Scientist: The site features a tryptophan in a loop that runs on into three glutamates. The target is the archaeal mannose-1-phosphate guanylyltransferase RfbM, and the binder is an antibody Fv.

Target: MSLVRRDSEVGREQAAGARKTYIQWLIDRRDGAPNFELRKFTLEPGGEIPAHLHPDIEHEQYVLRGEYTITLDGKPYKVGPGTAIFIPANTVHSYRNDGDEPAEFLCIIPRREKYGVVWVEEERGSR

Starting design: VH: EVQLVQSGAEVKKPGESLKISCKGSGYKSKHPSIGWVRQMPGKGLEWMGMIFIEESYTRYSPSFQGQVTISADKSITTAYLQWSSLKASDTAMYYCARVFYLDGQFVVDPWGQGTLVTVSS VL: DIVMTQTPLSSPVTLGQPASISCRSSQSLLSNNGSSSLSWLQQRPGQPPRLLIYKASSRFSGVPDRFSGSGAGTDFTLKISRVEAEDVGVYYCMQFLNLQATFGGGTKVEIK

Colleague: All structures and binding effects here are computed, not measured. Numbering is sequential along each chain. Binder residues carry VH or VL, while the rest, like that tryptophan, Trp119, are the target's.

Scientist: The first round pairs VH Tyr101Phe in CDR-H3 with VL Leu97Ser in CDR-L3. The tyrosine hydrogen-bonds to the Gly74 backbone and lies against Val92, Val120 and Glu122; the leucine makes no lasting contact. Do these changes improve complementarity?

Colleague: Yes, predicted binding improves, and both enter the parent sequence. VH Phe101 loses the Gly74 bond, keeps the packing and adds Asp73, while VL Ser97 stays out of contact. A less polar ring may suit the two valines, though this round cannot separate the changes.

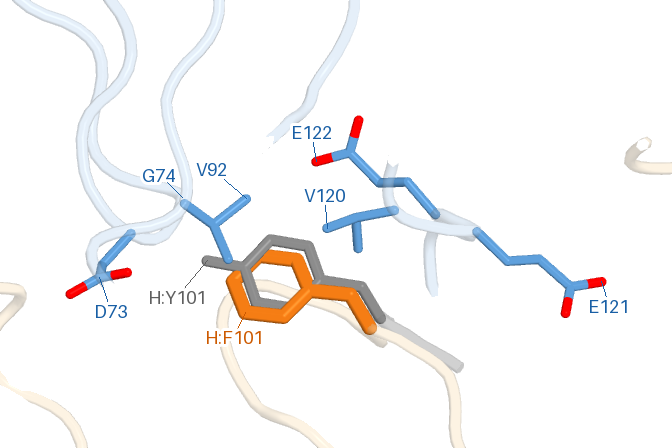
VH Tyr101Phe near Asp73, Gly74, Val92 and Val120, with the old side chain gray, the new one orange and target residues blue. Each close-up shows one of several predicted models, with close polar atoms joined by dashes; the text goes by what most predictions agree on, which may be fewer bonds.

Scientist: In CDR-H1, VH His31 rests against Trp119. What does VH His31Met do to affinity?

Colleague: It raises predicted affinity and is kept. The methionine has no stable contact itself, but VH Lys30 now meets Trp119 and bonds to its backbone, and VH Ser29 hydrogen-bonds to Glu121, which loses some other contacts. The benefit may come from the loop resettling.

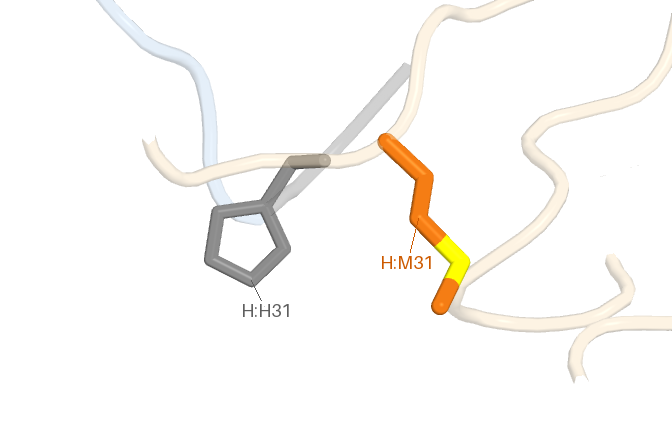
VH His31Met, with the old binder laid onto the new pose and no target residue close enough to draw.

Scientist: In CDR-H3, VH Asp103 bonds to the backbones of Glu123 and Gly125 and touches Arg124, while VH Gly104 grazes Asp73 and Gly74. Is binding gained or reduced with VH Asp103Asn and VH Gly104His?

Colleague: Greatly reduced, by prediction. The histidine reaches Gly74 and bonds to Glu122, but the asparagine keeps only the Glu123 bond. Removing a negative charge beside Arg124 could be costly, as could replacing a flexible glycine.

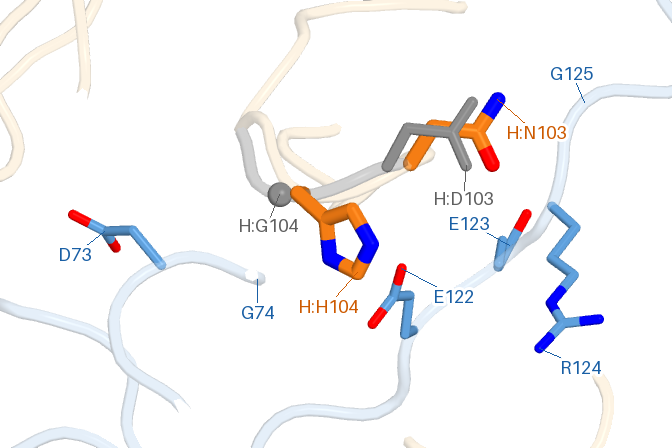
VH Asp103Asn and VH Gly104His with Gly74, Glu122, Glu123, Arg124 and Gly125.

Scientist: VH Lys30 contacts Trp119 and Glu121, and VH Phe101 sits against Asp73, Val92, Val120 and Glu122. Would a variant with VH Lys30Pro and VH Phe101Tyr bind less well than the parent sequence?

Colleague: Yes, far less well in the model. Proline keeps the packing but loses the Trp119 backbone bond, tyrosine regains the Gly74 bond, and the binder shifts position. Proline's rigidity or the added hydroxyl may be responsible.

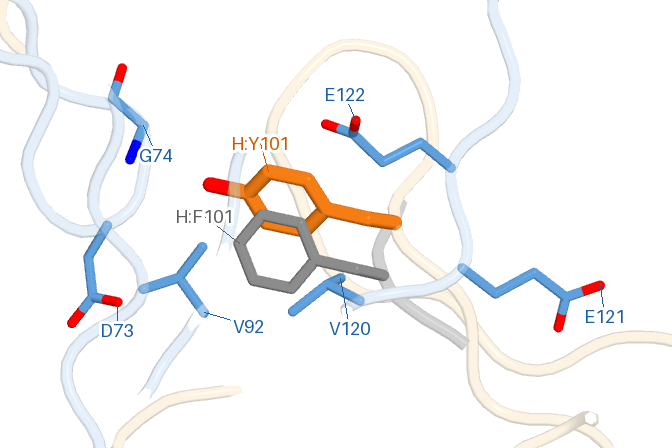
VH Phe101Tyr with Asp73, Gly74, Val92, Val120 and Glu122.

Scientist: VH Glu55 in CDR-H2 lies against Val118 and bonds to the Trp119 backbone; VL Asn98 in CDR-L3 hydrogen-bonds to Asn90. Evaluate the effect of VH Glu55Arg with VL Asn98Met.

Colleague: Predicted affinity decreases sharply. Arginine only brushes Val117 and Trp119, and methionine finds no steady partner. Both hydrogen bonds disappear, along with VH Lys30's hold on Trp119, so either change could contribute.

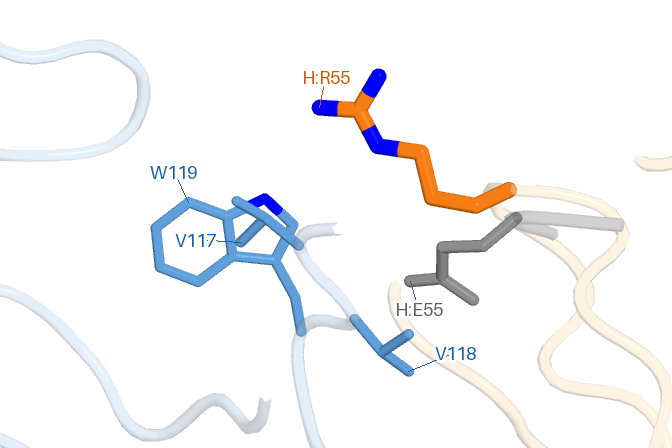
VH Glu55Arg beside Val117, Val118 and Trp119.

Scientist: Neither VH Met31 nor VL Ser37, in CDR-L1, consistently touches the target. Does VH Met31Phe with VL Ser37Arg improve complementarity?

Colleague: Yes, modelled binding improves, and both join the parent sequence. VH Phe31 settles against Trp119 as VH Lys30 lets go of it, while VL Arg37 makes no steady contact. Aromatic packing is a plausible reason, but arginine might also help through longer-range attraction to this acidic site.

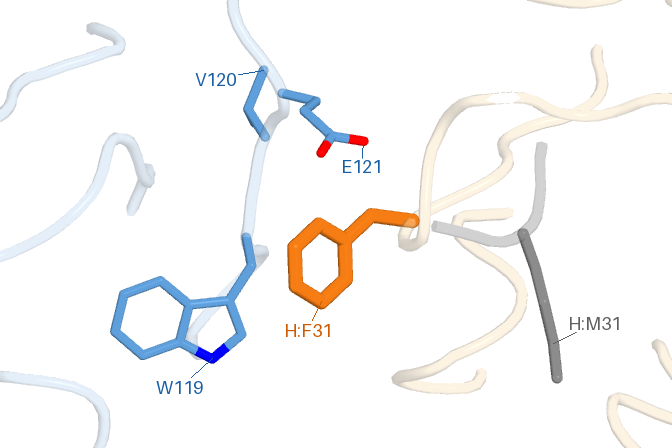
VH Met31Phe with Trp119, Val120 and Glu121, the old binder laid onto the new pose.

Scientist: So VH Phe31 meets Trp119, and VH Phe52 in CDR-H2 covers Val118. What do VH Phe31Asn and VH Phe52Met do to affinity?

Colleague: They lower computed affinity greatly. Asparagine bonds to the Val117 backbone, and methionine touches Pro55, Gly116 and Val118. The binder moves, however, and VH Glu55 loses both Val118 and Trp119. One or both rings may help keep it aligned.

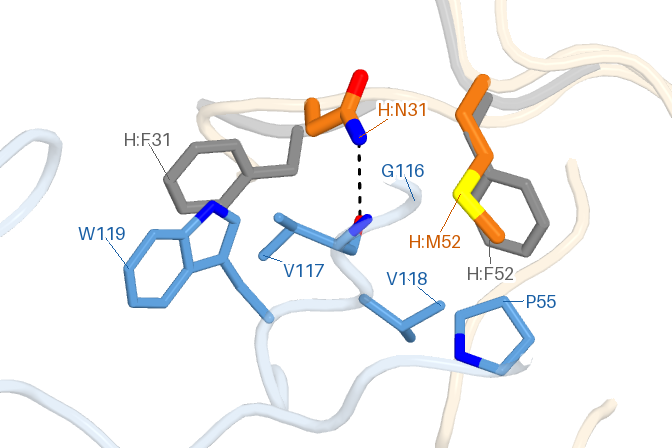
VH Phe52Met and VH Phe31Asn with Pro55, Val117, Val118 and Trp119, the old binder laid onto the new pose.

Scientist: Is binding gained or reduced with VH Phe31Tyr alone, which adds a hydroxyl to the ring against Trp119?

Colleague: Reduced, in the prediction. Tyrosine still meets Trp119, and VH Lys28 and VH Arg98 even gain salt bridges, so the contacts don't explain it. This position may simply prefer a nonpolar side chain.

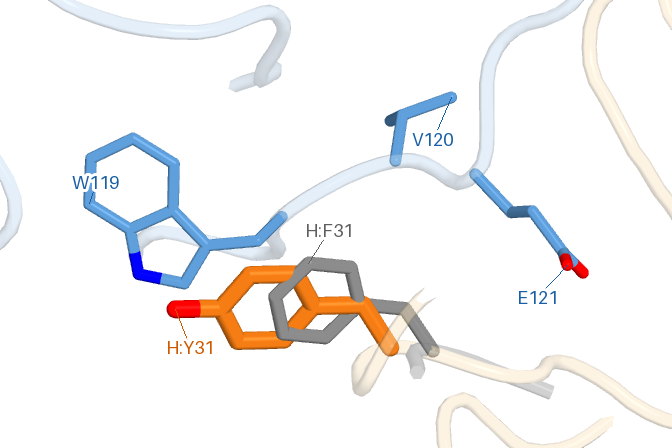
VH Phe31Tyr beside Trp119, Val120 and Glu121.

Scientist: Now combine VH Phe31Tyr, at Trp119, with VH Phe101Tyr, at Val92 and Val120. Would that variant bind less well than the parent sequence?

Colleague: Yes, it is expected to bind far less well. Both rings keep those partners, and VH Tyr101 bonds to Gly74 but leaves Asp73. The drop exceeds that of VH Phe31Tyr alone, suggesting that the second hydroxyl has its own cost. Perhaps its hydrogen bond fails to repay the loss of surrounding water.

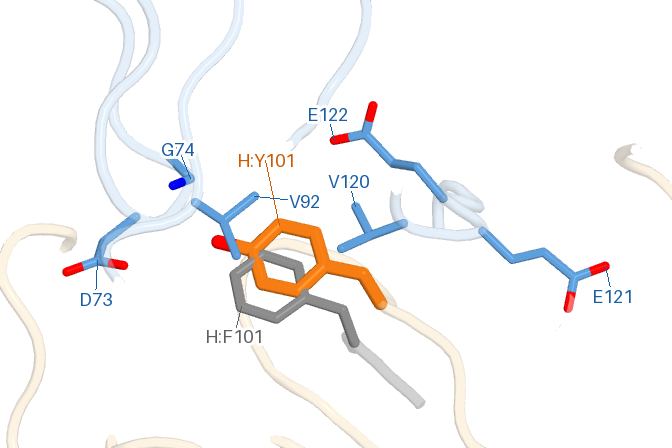
VH Phe101Tyr among Asp73, Gly74, Val92 and Val120.

Scientist: Evaluate VH Phe101Tyr with VL Asn98Gly. In the parent sequence, the ring lies against Asp73, Glu122 and the two valines, and the asparagine bonds to Asn90.

Colleague: Predicted affinity decreases. This time tyrosine loses Asp73 without gaining the Gly74 bond, and glycine scarcely reaches Asn90. An unpaired hydroxyl and the missing Asn90 bond could both matter.

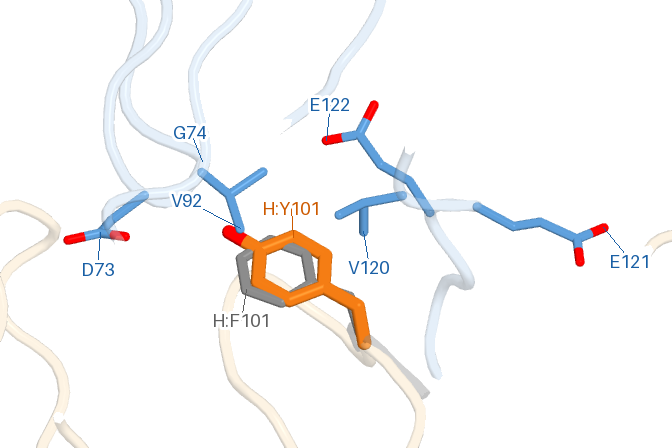
VH Phe101Tyr with Asp73, Val92, Val120 and Glu122.

Scientist: The backbone of VH Lys30 now bonds to Glu121, and VH Phe52 rests on Val118. Do VH Lys30His and VH Phe52Trp improve complementarity?

Colleague: No, modelled binding worsens. Histidine makes no lasting contact, while tryptophan stays on Val118. The cause might be the lost bond, less positive charge near the glutamates, or an oversized ring.

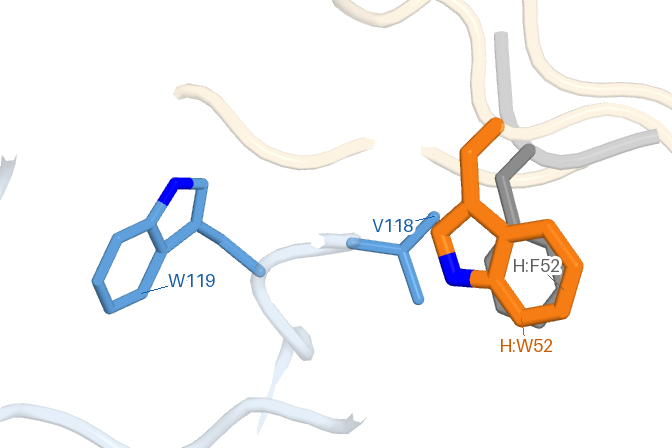
VH Phe52Trp beside Val118 and Trp119.

Scientist: VH Glu55 touches Val118 and bonds to the Trp119 backbone. What does VH Glu55Tyr alone do to affinity?

Colleague: It lowers predicted affinity steeply. Tyrosine keeps both interactions, although VH Phe101 slips off Val120, so the contacts explain little. A compact, charged carboxylate may be a better partner for that backbone than a bulky phenol.

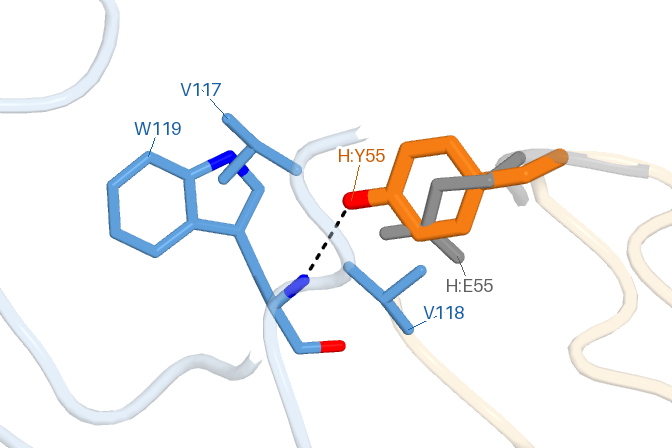
VH Glu55Tyr with Val117, Val118 and Trp119.

Scientist: Is binding gained or reduced with VH Phe52Met alone, replacing the ring on Val118?

Colleague: Heavily reduced, as computed. Methionine still reaches Val118, but VH Glu55 no longer does, and the salt bridge from VH Arg59 to Asp56 breaks. The rigid phenyl ring probably supports its neighbours in a way that a flexible chain cannot.

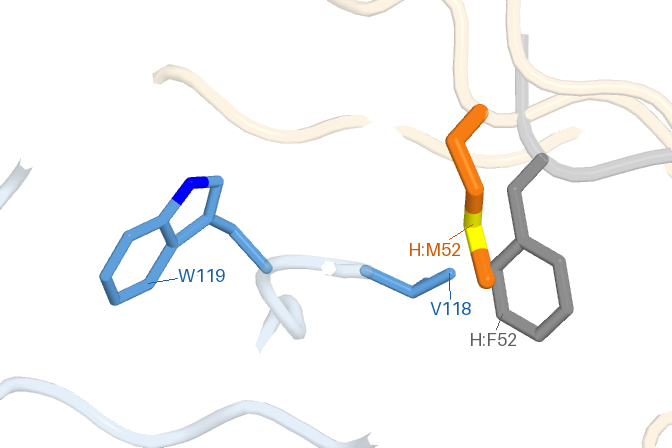
VH Phe52Met beside Val118 and Trp119.

Scientist: VH Phe101 contacts Asp73, Val92, Val120 and Glu122, while VL Ser31 in CDR-L1 just skims Asp73. Would VH Phe101His with VL Ser31Asn bind less well than the parent sequence?

Colleague: Yes, less well by prediction. Histidine keeps the ring's partners. The new asparagine bonds to the Asp73 backbone, but VL Asn33 loses its own bond there, and VL Asn98 releases Asn90. A polar ring may suit the valines poorly, though the VL change could share the blame.

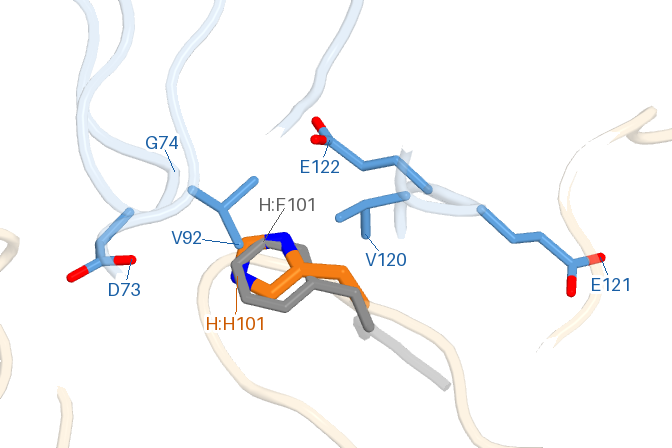
VH Phe101His among Asp73, Val92, Val120 and Glu122.

Scientist: Evaluate VH Glu55Trp with VL Ser31Tyr. The glutamate engages Val118 and the Trp119 backbone, and the serine is at the edge of Asp73.

Colleague: Computed affinity decreases greatly. Tyrosine lies against Asp73 and bonds to it, while tryptophan touches Trp119 but loses Val118 and the backbone bond. Given VH Glu55Tyr's result, losing the glutamate is the likelier cause.

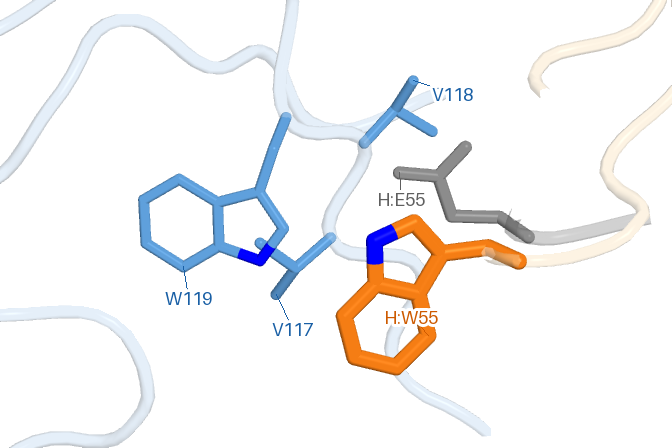
VH Glu55Trp near Val117, Val118 and Trp119.

Scientist: VH Phe100 in CDR-H3 leans on Glu123; VL Asn33 in CDR-L1 bonds to the Asp73 backbone and touches Lys75. Do VH Phe100Ala and VL Asn33Asp improve complementarity?

Colleague: No, predicted binding is about unchanged, so the parent sequence stays. Alanine hardly reaches Glu123, and aspartate keeps only Lys75. Either the lost contacts matter little, or a negative charge near the lysine compensates.

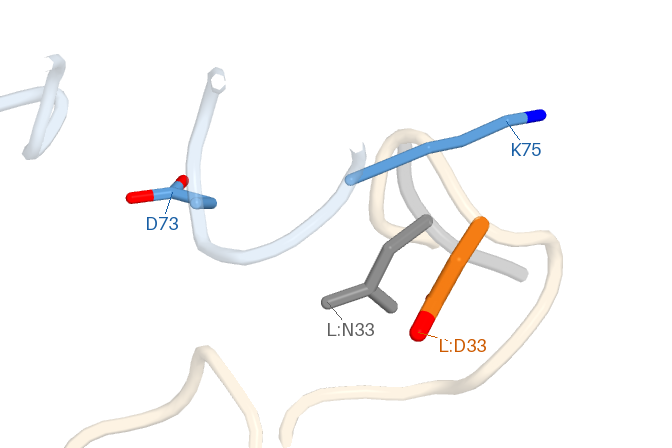
VL Asn33Asp beside Asp73 and Lys75.

Scientist: Which design ranks highest overall?

Colleague: The one from round six, which differs from the start by VH His31Phe, VH Tyr101Phe, VL Ser37Arg and VL Leu97Ser. It is predicted to bind far better than the start, with a confidently modelled interface.

Its sequence: VH: EVQLVQSGAEVKKPGESLKISCKGSGYKSKFPSIGWVRQMPGKGLEWMGMIFIEESYTRYSPSFQGQVTISADKSITTAYLQWSSLKASDTAMYYCARVFFLDGQFVVDPWGQGTLVTVSS VL: DIVMTQTPLSSPVTLGQPASISCRSSQSLLSNNGSSRLSWLQQRPGQPPRLLIYKASSRFSGVPDRFSGSGAGTDFTLKISRVEAEDVGVYYCMQFSNLQATFGGGTKVEIK

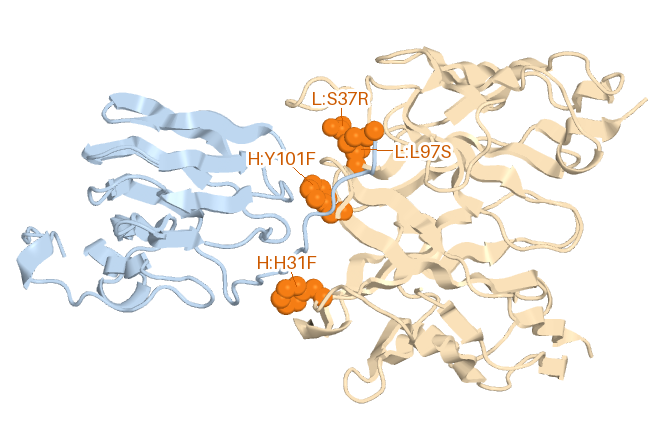
The whole final complex, target pale blue and binder pale orange, with side chains that differ from the start as orange spheres.

Scientist: What does this target want from a binder?

Colleague: The predictions favor VH loops that follow the stretch from Val118 to Gly125, with plain phenyl rings on its nonpolar parts: VH Phe31 on Trp119, VH Phe52 on Val118, and VH Phe101 against Val92 and Val120. They also favor VH Glu55 at the Trp119 backbone. VH Lys30, VH Asp103, VH Gly104 and VL Asn98 seem worth keeping, though that evidence comes only from paired changes. VH Phe100 and VL Asn33 look more tolerant.

They weigh against polar side chains at VH 31 and VH 101, methionine and possibly tryptophan at VH 52, and bulky replacements for VH Glu55. An extra hydrogen bond or salt bridge is no reason to give up those rings or that glutamate, since several variants gain one and are still predicted to bind less well.